User: The target is YtzH-like protein from Salipaludibacillus, and the binder is an 82-residue minibinder.
Target sequence: MVSYQILEQLQSLVKQLKEKEEGTKDEINKIEGIIKSLKEEPLNENFSGTIQEIDAFIETAKESKETNELIKYHKLNLSRWTEELSLLIDGGGKVTFDYEQRKGREI
Starting binder sequence: SEEEWQEIEEELQERLAEVEERLEEVDDEESKAELKEDMEELLQEMKEALAAMPPGAGMIRSSVLIEFLYLLRIYKNFVRQQ

Folding the sequences together gives this model.
Amino acid sequence: MVSYQILEQLQSLVKQLKEKEEGTKDEINKIEGIIKSLKEEPLNENFSGTIQEIDAFIETAKESKETNELIKYHKLNLSRWTEELSLLIDGGGKVTFDYEQRKGREI
Amino acid sequence: SEEEWQEIEEELQERLAEVEERLEEVDDEESKAELKEDMEELLQEMKEALAAMPPGAGMIRSSVLIEFLYLLRIYKNFVRQQ
């Protein structure tokens, strides 16, 4: 069973990275730990895409020597993931994410 | 060069944005079929860019990878709803 508390913790960390435009090694490692835990659970489809994208971001961040630049580079993605996680936590998401919420990705 | 890969990433991102706009507008079968094919083409181009990109382009590569995963999610949802 997927814990909504774990999803809320993930959202809080992702939101902090977005707002600060910086992240410590401890914050990155904490997100990685949550992602690994979520991947071990039976995932429904509403959920796995967001987790896959965050996983790709974290893998890059762990290898990067310029983590804060990477966070700034992905600010729009971090914002979208925060919104997607809110939808998943509230249980209001459908099988698919609402396409119209993607507006604002382009800078 | 890194500049060339950045330009490619920006072009791929622009095409993804156009796909998103078209998703809001399509309502007939011909337009939906066209959009489906355009998404398939864009997915293939993103996959080819990821395969060709040098290891040193890490930040740009991460952007294309996330765009690919996002478009793949959009595509699967679009096909499922048809």
Every structure and every change in binding discussed here is computed by a model, not measured in an experiment.
Which direction does predicted binding move with phenylalanine 78 to lysine, near the end of the binder's helix 3?

Reply: Downward; the model expects weaker binding, so the starting design remains the best design so far. Phe78 has no steady contact with the target, and neither does Lys78. What changes is the pose, which shifts, and the binder's Arg73 loses its hydrogen bond to the target's Thr50. Swapping a greasy ring for a charge may disturb how the helix sits, but the contacts alone don't settle it.

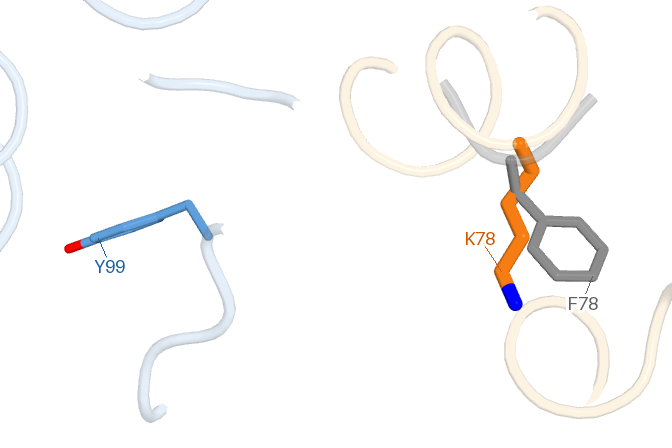
Close-up of phenylalanine 78 to lysine, with the old side chain in gray, the new one in orange and the target's Tyr99 in blue. Here and below, any dashes link polar atoms that lie close in one sampled model; the text follows the consensus of the predictions, so the two can differ.

User: Take the starting design again, with two mutations in helix 3: isoleucine 66 to valine and asparagine 77 to phenylalanine. Is the pair predicted to make a better or a worse binder?

Reply: Neither; it is predicted to stay comparable, and the pair is not carried forward. Ile66 sits against the target's Glu53, Phe57 and Trp81. Val66 keeps Glu53 and Trp81, gives up Phe57, and reaches His74 and Asn77 instead. Phe77 trades the target's Thr96 for Phe97, while the binder's Met59 loses its contact with Tyr73. Valine is a slightly smaller version of the same oily, branched side chain, which may be why so little changes, though the second mutation could be masking a cost.

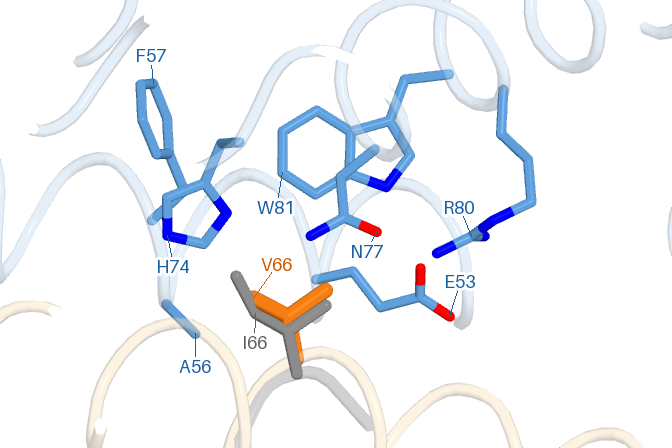
Close-up of isoleucine 66 to valine, with the target's Glu53, Ala56, Phe57, His74, Asn77, Arg80 and Trp81.

User: Does leucine 69 to tyrosine, also in helix 3, sacrifice predicted binding strength?

Reply: Yes, some strength is predicted to be sacrificed, and the mutation is dropped. Leu69 nestles against the target's Glu53. Tyr69 leaves that residue and rests on Gln52 instead. A likely reason is size: the tyrosine ring is bulkier than leucine and carries a polar group, so it may not fit the space leucine filled.

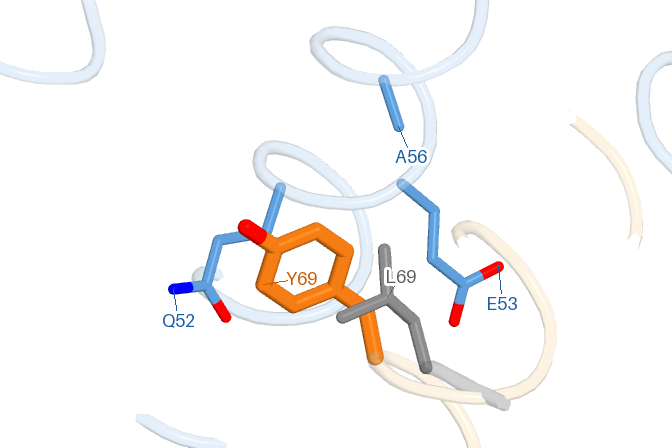
Close-up of leucine 69 to tyrosine, with the target's Gln52, Glu53 and Ala56.

User: Back to position 66. Will isoleucine 66 to leucine, on its own this time, let the binder engage the target more strongly?

Reply: No, less strongly, according to the model, so Ile66 stays. Leu66 still meets the target's Glu53 and Trp81 and adds His74, but it loses Phe57. That loss can't be the whole story, because valine lost Phe57 too, in a pair that held level. Shape may matter: isoleucine and valine both branch right beside the backbone, whereas leucine branches one carbon further out.

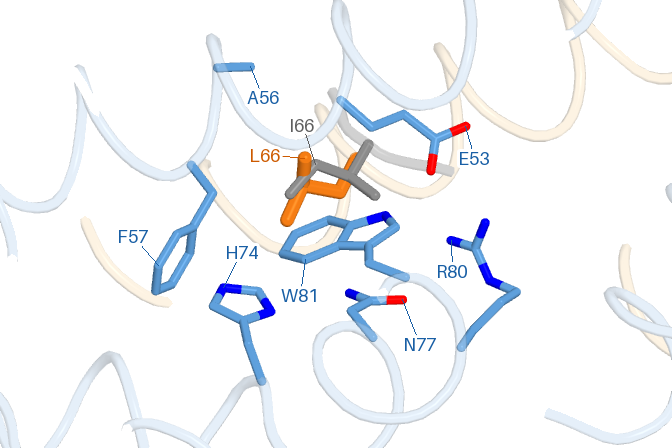
Close-up of isoleucine 66 to leucine, with the target's Glu53, Ala56, Phe57, His74, Asn77, Arg80 and Trp81.

User: Moving to helix 1, I'm worried that leucine 23 to phenylalanine might wreck binding. Should I be?

Reply: No, the model has it leaving binding about where it was, and the best design so far is unchanged. Leu23 only grazes the target's Tyr99, and Phe23 makes no steady contact at all. The pose shifts, yet the prediction hardly responds, probably because there was little contact here to lose.

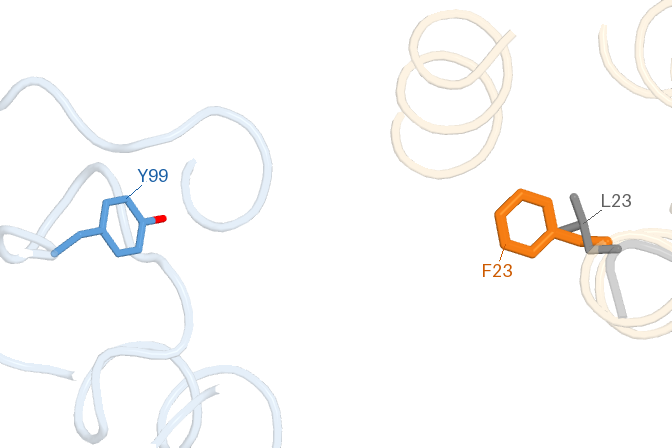
Close-up of leucine 23 to phenylalanine, with the target's Tyr99.

User: Would methionine 59 to isoleucine, near the start of helix 3, disrupt binding to the target?

Reply: No, it is predicted to enhance binding, and isoleucine 59 becomes part of the best design so far. The contacts are the same before and after: the target's Glu69, Leu70 and Tyr73. The gain therefore doesn't come from a new partner. One plausible reason is that isoleucine is stiffer than the long, flexible methionine and gives up less freedom when it is held in place.

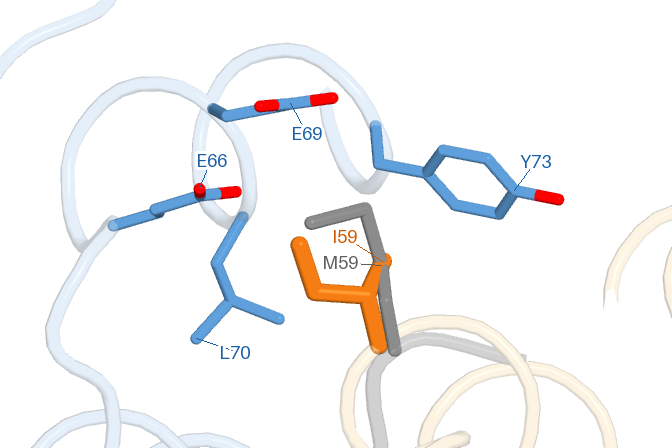
Close-up of methionine 59 to isoleucine, with the target's Glu66, Glu69, Leu70 and Tyr73.

User: With Ile59 in place, which direction does predicted binding move with glutamate 2 to lysine, at the very start of helix 1?

Reply: Nowhere; it is expected to stay flat, and the mutation isn't kept. Glu2 has no steady contact with the target. Lys2 just brushes the target's Glu69. Opposite charges should attract, but so faint a touch probably adds little.

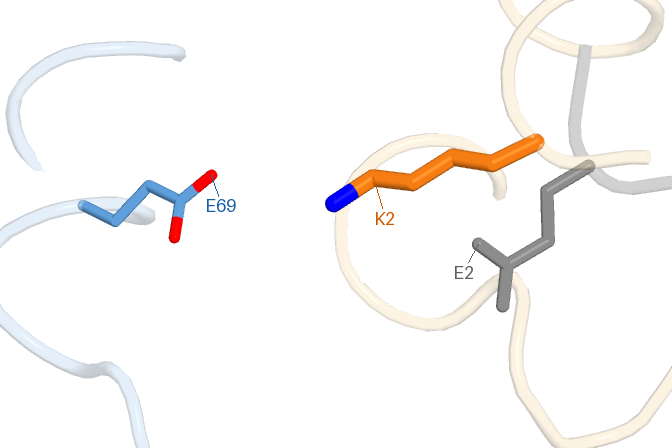
Close-up of glutamate 2 to lysine, with the target's Glu69.

User: Next, two more charge reversals in helix 1, glutamate 10 to lysine and glutamate 24 to lysine. Do they make a better or a worse binder by prediction?

Reply: Neither; the modelled binding is comparable, and both are left out. Position 10 has no steady target contact with either residue. Glu24 lies against the target's Lys103, and Lys24 loses that contact, as might be expected when two positive charges meet. The flat result suggests the Glu24 contact contributes little, though the paired change can't prove it.

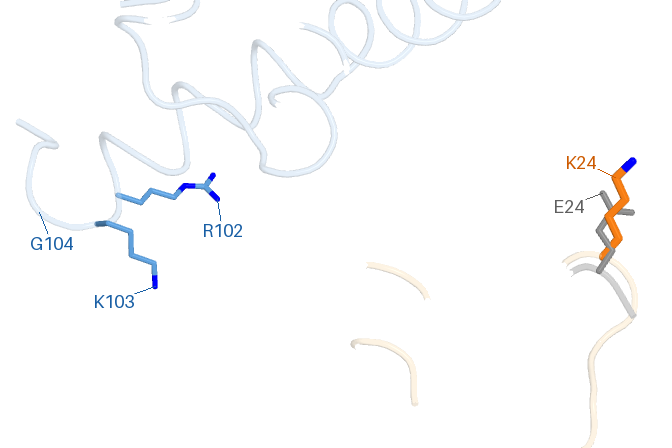
Close-up of glutamate 24 to lysine, with the target's Arg102, Lys103 and Gly104.

User: Now a pair in helix 3: tyrosine 70 to glutamate with arginine 73 to lysine. Does it sacrifice binding strength?

Reply: Yes, a great deal of it, by prediction, and the pair is rejected. Tyr70 lies against the target's Arg80 and Arg102. Arg73 touches Gly49 and forms salt bridges with the target's Glu53 and Glu84, despite sitting close to the like-charged Arg80. After the change, the model can't place either new residue with any confidence. Lysine keeps the positive charge at 73, so losing tyrosine's aromatic surface is one suspect, but this round can't separate the two mutations.

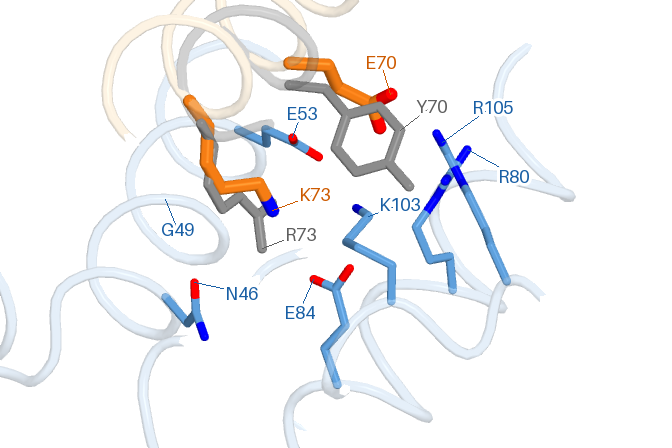
Close-up of tyrosine 70 to glutamate and arginine 73 to lysine, with the target's Asn46, Gly49, Glu53, Arg80, Glu84, Lys103 and Arg105.

User: Will serine 62 to alanine, in helix 3, let the binder engage the target more strongly?

Reply: No, far less strongly, the model predicts, so Ser62 stays. Serine touches the target's Thr60 and hydrogen-bonds to His74. Alanine keeps the first contact but has no hydroxyl to make the second. Elsewhere the binder's Glu9 comes to rest on Tyr73, and Arg73 gains a hydrogen bond to the backbone of Asn46, neither of which makes up the difference. The lost hydrogen bond is the likeliest cause.

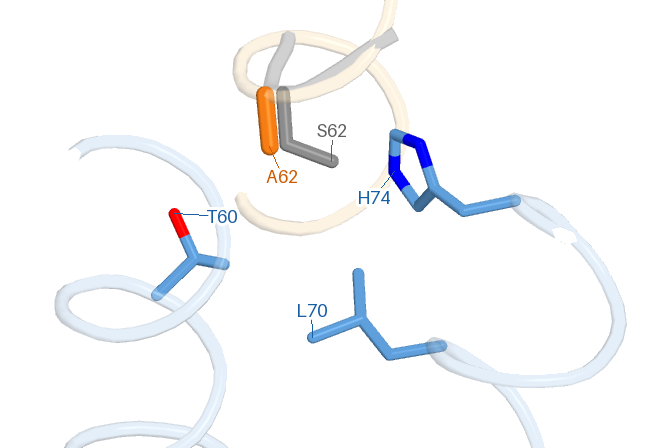
Close-up of serine 62 to alanine, with the target's Thr60, Leu70 and His74.

User: I'm worried about glutamine 81 to tyrosine, at the tail of helix 3. Might it wreck binding?

Reply: It shouldn't; binding is predicted to be left alone, and the best design so far stands. Gln81 hydrogen-bonds to the target's Asp98, while Tyr81 packs against the same residue. One modest contact seems to replace another at the edge of the interface.

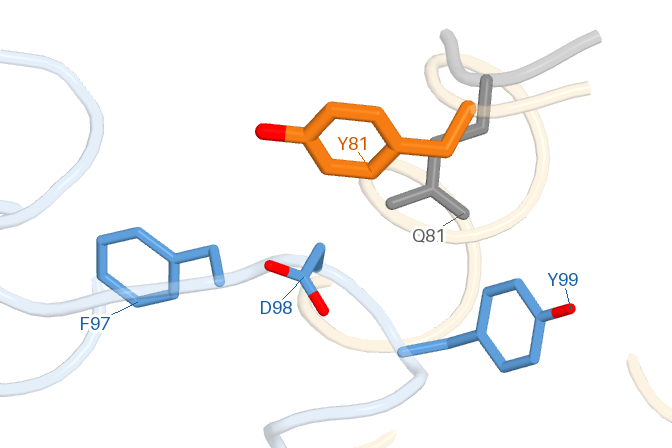
Close-up of glutamine 81 to tyrosine, with the target's Phe97, Asp98 and Tyr99.

User: Would glutamate 9 to aspartate in helix 1, together with lysine 76 to arginine in helix 3, disrupt binding?

Reply: No, the pair is predicted to enhance it, and both mutations join Ile59 in the best design so far. Glu9 hydrogen-bonds to the target's Tyr73, and the shorter Asp9 does the same. Position 76 has no steady target contact before or after, and its positive charge is kept. The contacts don't explain the gain, and the credit can't be divided between the two.

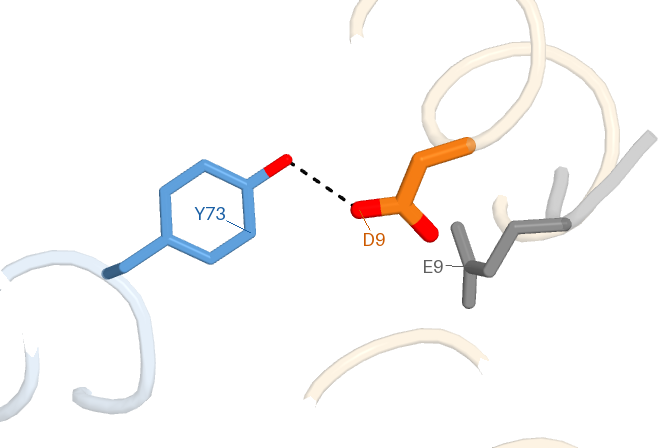
Close-up of glutamate 9 to aspartate, with the target's Tyr73.

User: Building on that, which direction does predicted binding move with glycine 58 to leucine, at the start of helix 3?

Reply: Upward, so leucine 58 is carried forward too. Gly58 merely skims the target's Thr60, whereas Leu58 settles against Glu63. Glycine has no side chain to offer, so the improvement probably reflects the extra surface leucine brings to this edge.

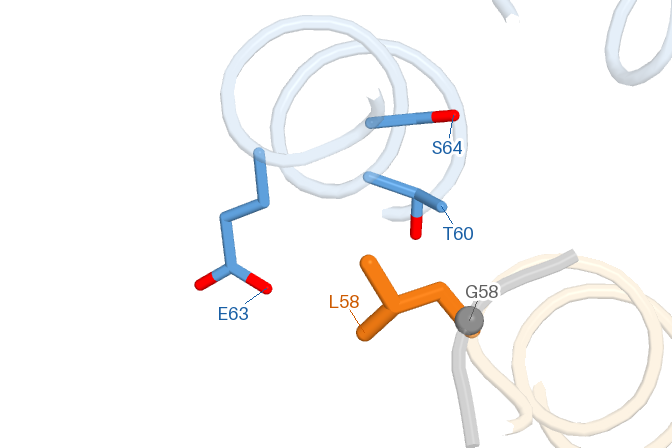
Close-up of glycine 58 to leucine, with the target's Thr60, Glu63 and Ser64.

User: Arginine 73 to threonine, alone, comes next. Is the result predicted to be a better or a worse binder?

Reply: Neither; it is predicted to be comparable, and arginine is retained. That is surprising from the contacts. Arg73 touches Gly49, hydrogen-bonds to Thr50 and bridges to Glu53 and Glu84, all on the target, while Thr73 only skims Asn46 and Gly49. Perhaps removing the positive charge beside the target's Arg80 offsets part of the loss, but that is a guess.

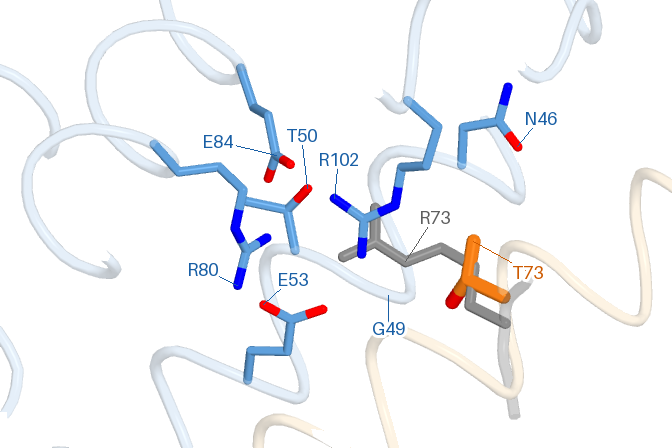
Close-up of arginine 73 to threonine, with the target's Asn46, Gly49, Thr50, Glu53, Arg80, Glu84 and Arg102.

User: Do glutamine 13 to leucine, in helix 1, and glycine 56 to serine, in the loop before helix 3, sacrifice binding strength?

Reply: No, strength is predicted to be preserved, though not improved, so neither is adopted. Gln13 lightly touches the target's Tyr73, and Leu13 lightly touches Ile107. Position 56 meets nothing on the target either way. The binder's Leu58 also picks up Thr60, without a visible benefit. Both sites seem too marginal to matter much.

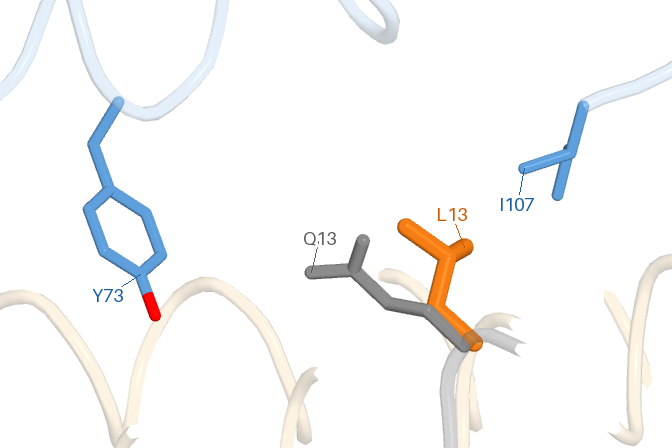
Close-up of glutamine 13 to leucine, with the target's Tyr73 and Ile107.

User: Will isoleucine 59 to valine plus tyrosine 70 to methionine, both in helix 3, let the binder engage more strongly?

Reply: No, less strongly, on the model's reckoning, and the best design so far keeps Ile59 and Tyr70. Val59 holds on to the target's Leu70 and Tyr73 but loses Glu69. Met70 still covers Arg80 but loses Glu53. Each new side chain covers less of the target, which fits the decline, though the share owed to each is unknown.

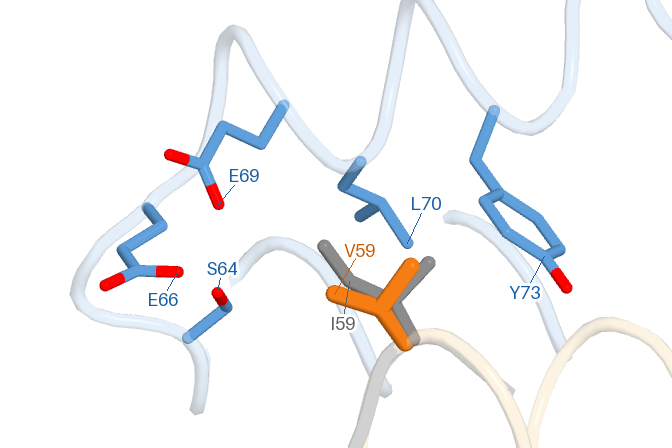
Close-up of isoleucine 59 to valine, with the target's Ser64, Glu66, Glu69, Leu70 and Tyr73.

User: I'm worried about glutamate 24 to proline, since proline tends to break helices and this is helix 1. Should I be?

Reply: Not on this prediction; binding looks unaffected, and the mutation is simply not kept. Glu24 barely reaches the target's Arg102, and Pro24 barely reaches Tyr99. With so little contact at stake, a flat result is reasonable. Whether the helix itself suffers is a separate question that these contacts can't answer.

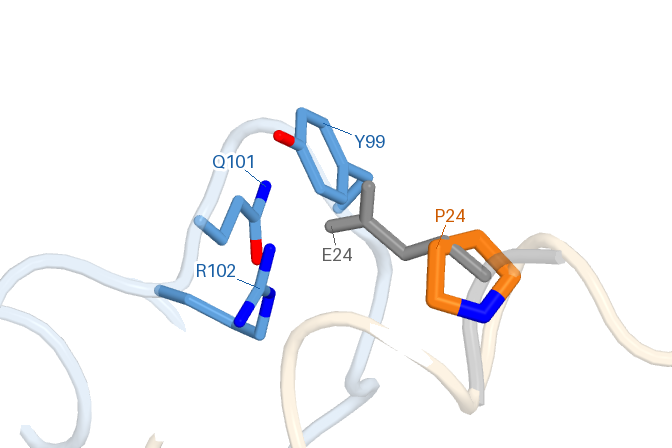
Close-up of glutamate 24 to proline, with the target's Tyr99, Gln101 and Arg102.

User: Would tyrosine 70 to asparagine with arginine 73 to serine disrupt binding to the target?

Reply: Yes, severely, by prediction, and the pair is discarded. Tyr70's packing on the target's Glu53 and Arg80 and Arg73's network of polar contacts both go, and neither replacement can be placed reliably. Because threonine at 73 was tolerated alone, the loss of the large aromatic at 70 is the stronger suspect, though serine isn't threonine and the pair remains unresolved.

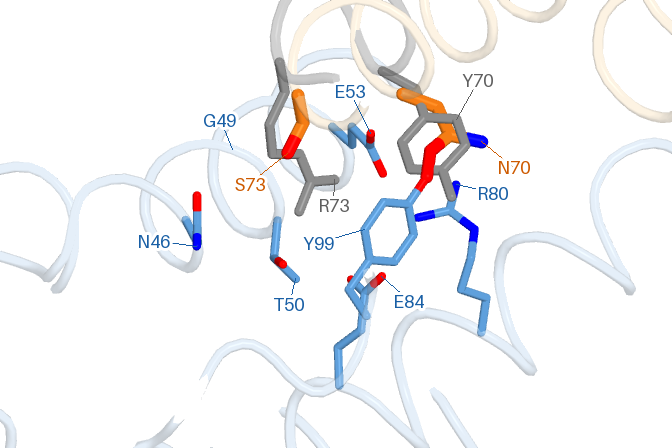
Close-up of tyrosine 70 to asparagine and arginine 73 to serine, with the target's Asn46, Gly49, Thr50, Glu53, Arg80, Glu84 and Tyr99.

User: And which direction does binding move with isoleucine 66 to asparagine plus arginine 73 to serine?

Reply: Sharply downward in the model, so this pair is dropped as well. Ile66 had been packed against the target's Glu53, Phe57 and Trp81, and again neither new residue has a dependable position. Putting a polar side chain where an oily one met two aromatic rings is a likely contributor, but the change at 73 came with it.

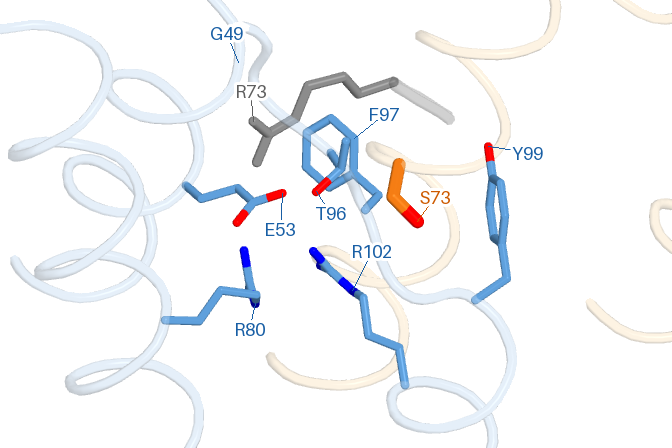
Close-up of arginine 73 to serine, with the target's Gly49, Glu53, Arg80, Thr96, Phe97, Tyr99 and Arg102.

User: Which design ends up as the best overall?

Reply: The one carrying methionine 59 to isoleucine, glutamate 9 to aspartate, lysine 76 to arginine and glycine 58 to leucine. It is predicted to bind far better than the starting design, with a confidently modelled interface.
Final binder sequence: SEEEWQEIDEELQERLAEVEERLEEVDDEESKAELKEDMEELLQEMKEALAAMPPGALIIRSSVLIEFLYLLRIYRNFVRQQ

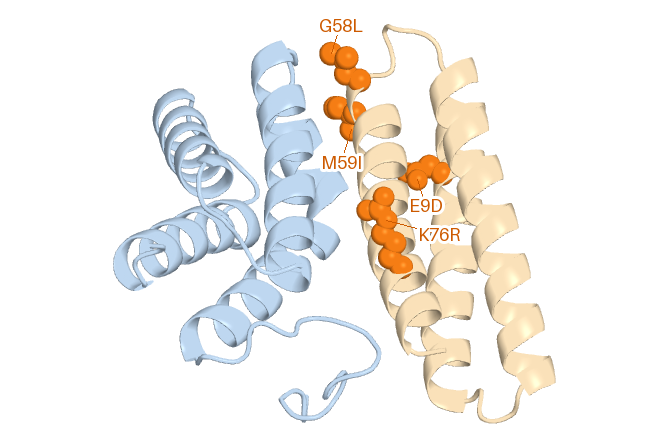
The whole final complex, with the target in pale blue, the binder in pale orange and the side chains that differ from the start as orange spheres.

User: So what does this target want from a binder?

Reply: The predictions favor a helix 3 that presents a mostly oily face with a few well-placed polar groups. At 59, isoleucine is preferred to methionine, next to the target's Leu70 and Tyr73. At 66, isoleucine suits the pocket by Phe57 and Trp81; leucine is worse, and valine held level only alongside another mutation. At 69, leucine is preferred to tyrosine, and at 58, leucine to glycine.

Position 62 needs serine's hydrogen bond to His74. Position 70 appears to want tyrosine, since glutamate, asparagine and methionine all appeared in losing pairs, never alone. Arg73 makes many contacts, yet threonine can stand in for it, so it looks less essential than it appears. In helix 1, an acid at 9 keeps a hydrogen bond to Tyr73; aspartate came out ahead, but only together with arginine 76.

What to avoid is polar or charged replacements at 66 and 70, and lysine at 78, even though Phe78 doesn't steadily touch the target. The changes tried at the fringe, at 2, 10, 13, 23, 24 and 81, shift little, so effort is better spent on the center of helix 3.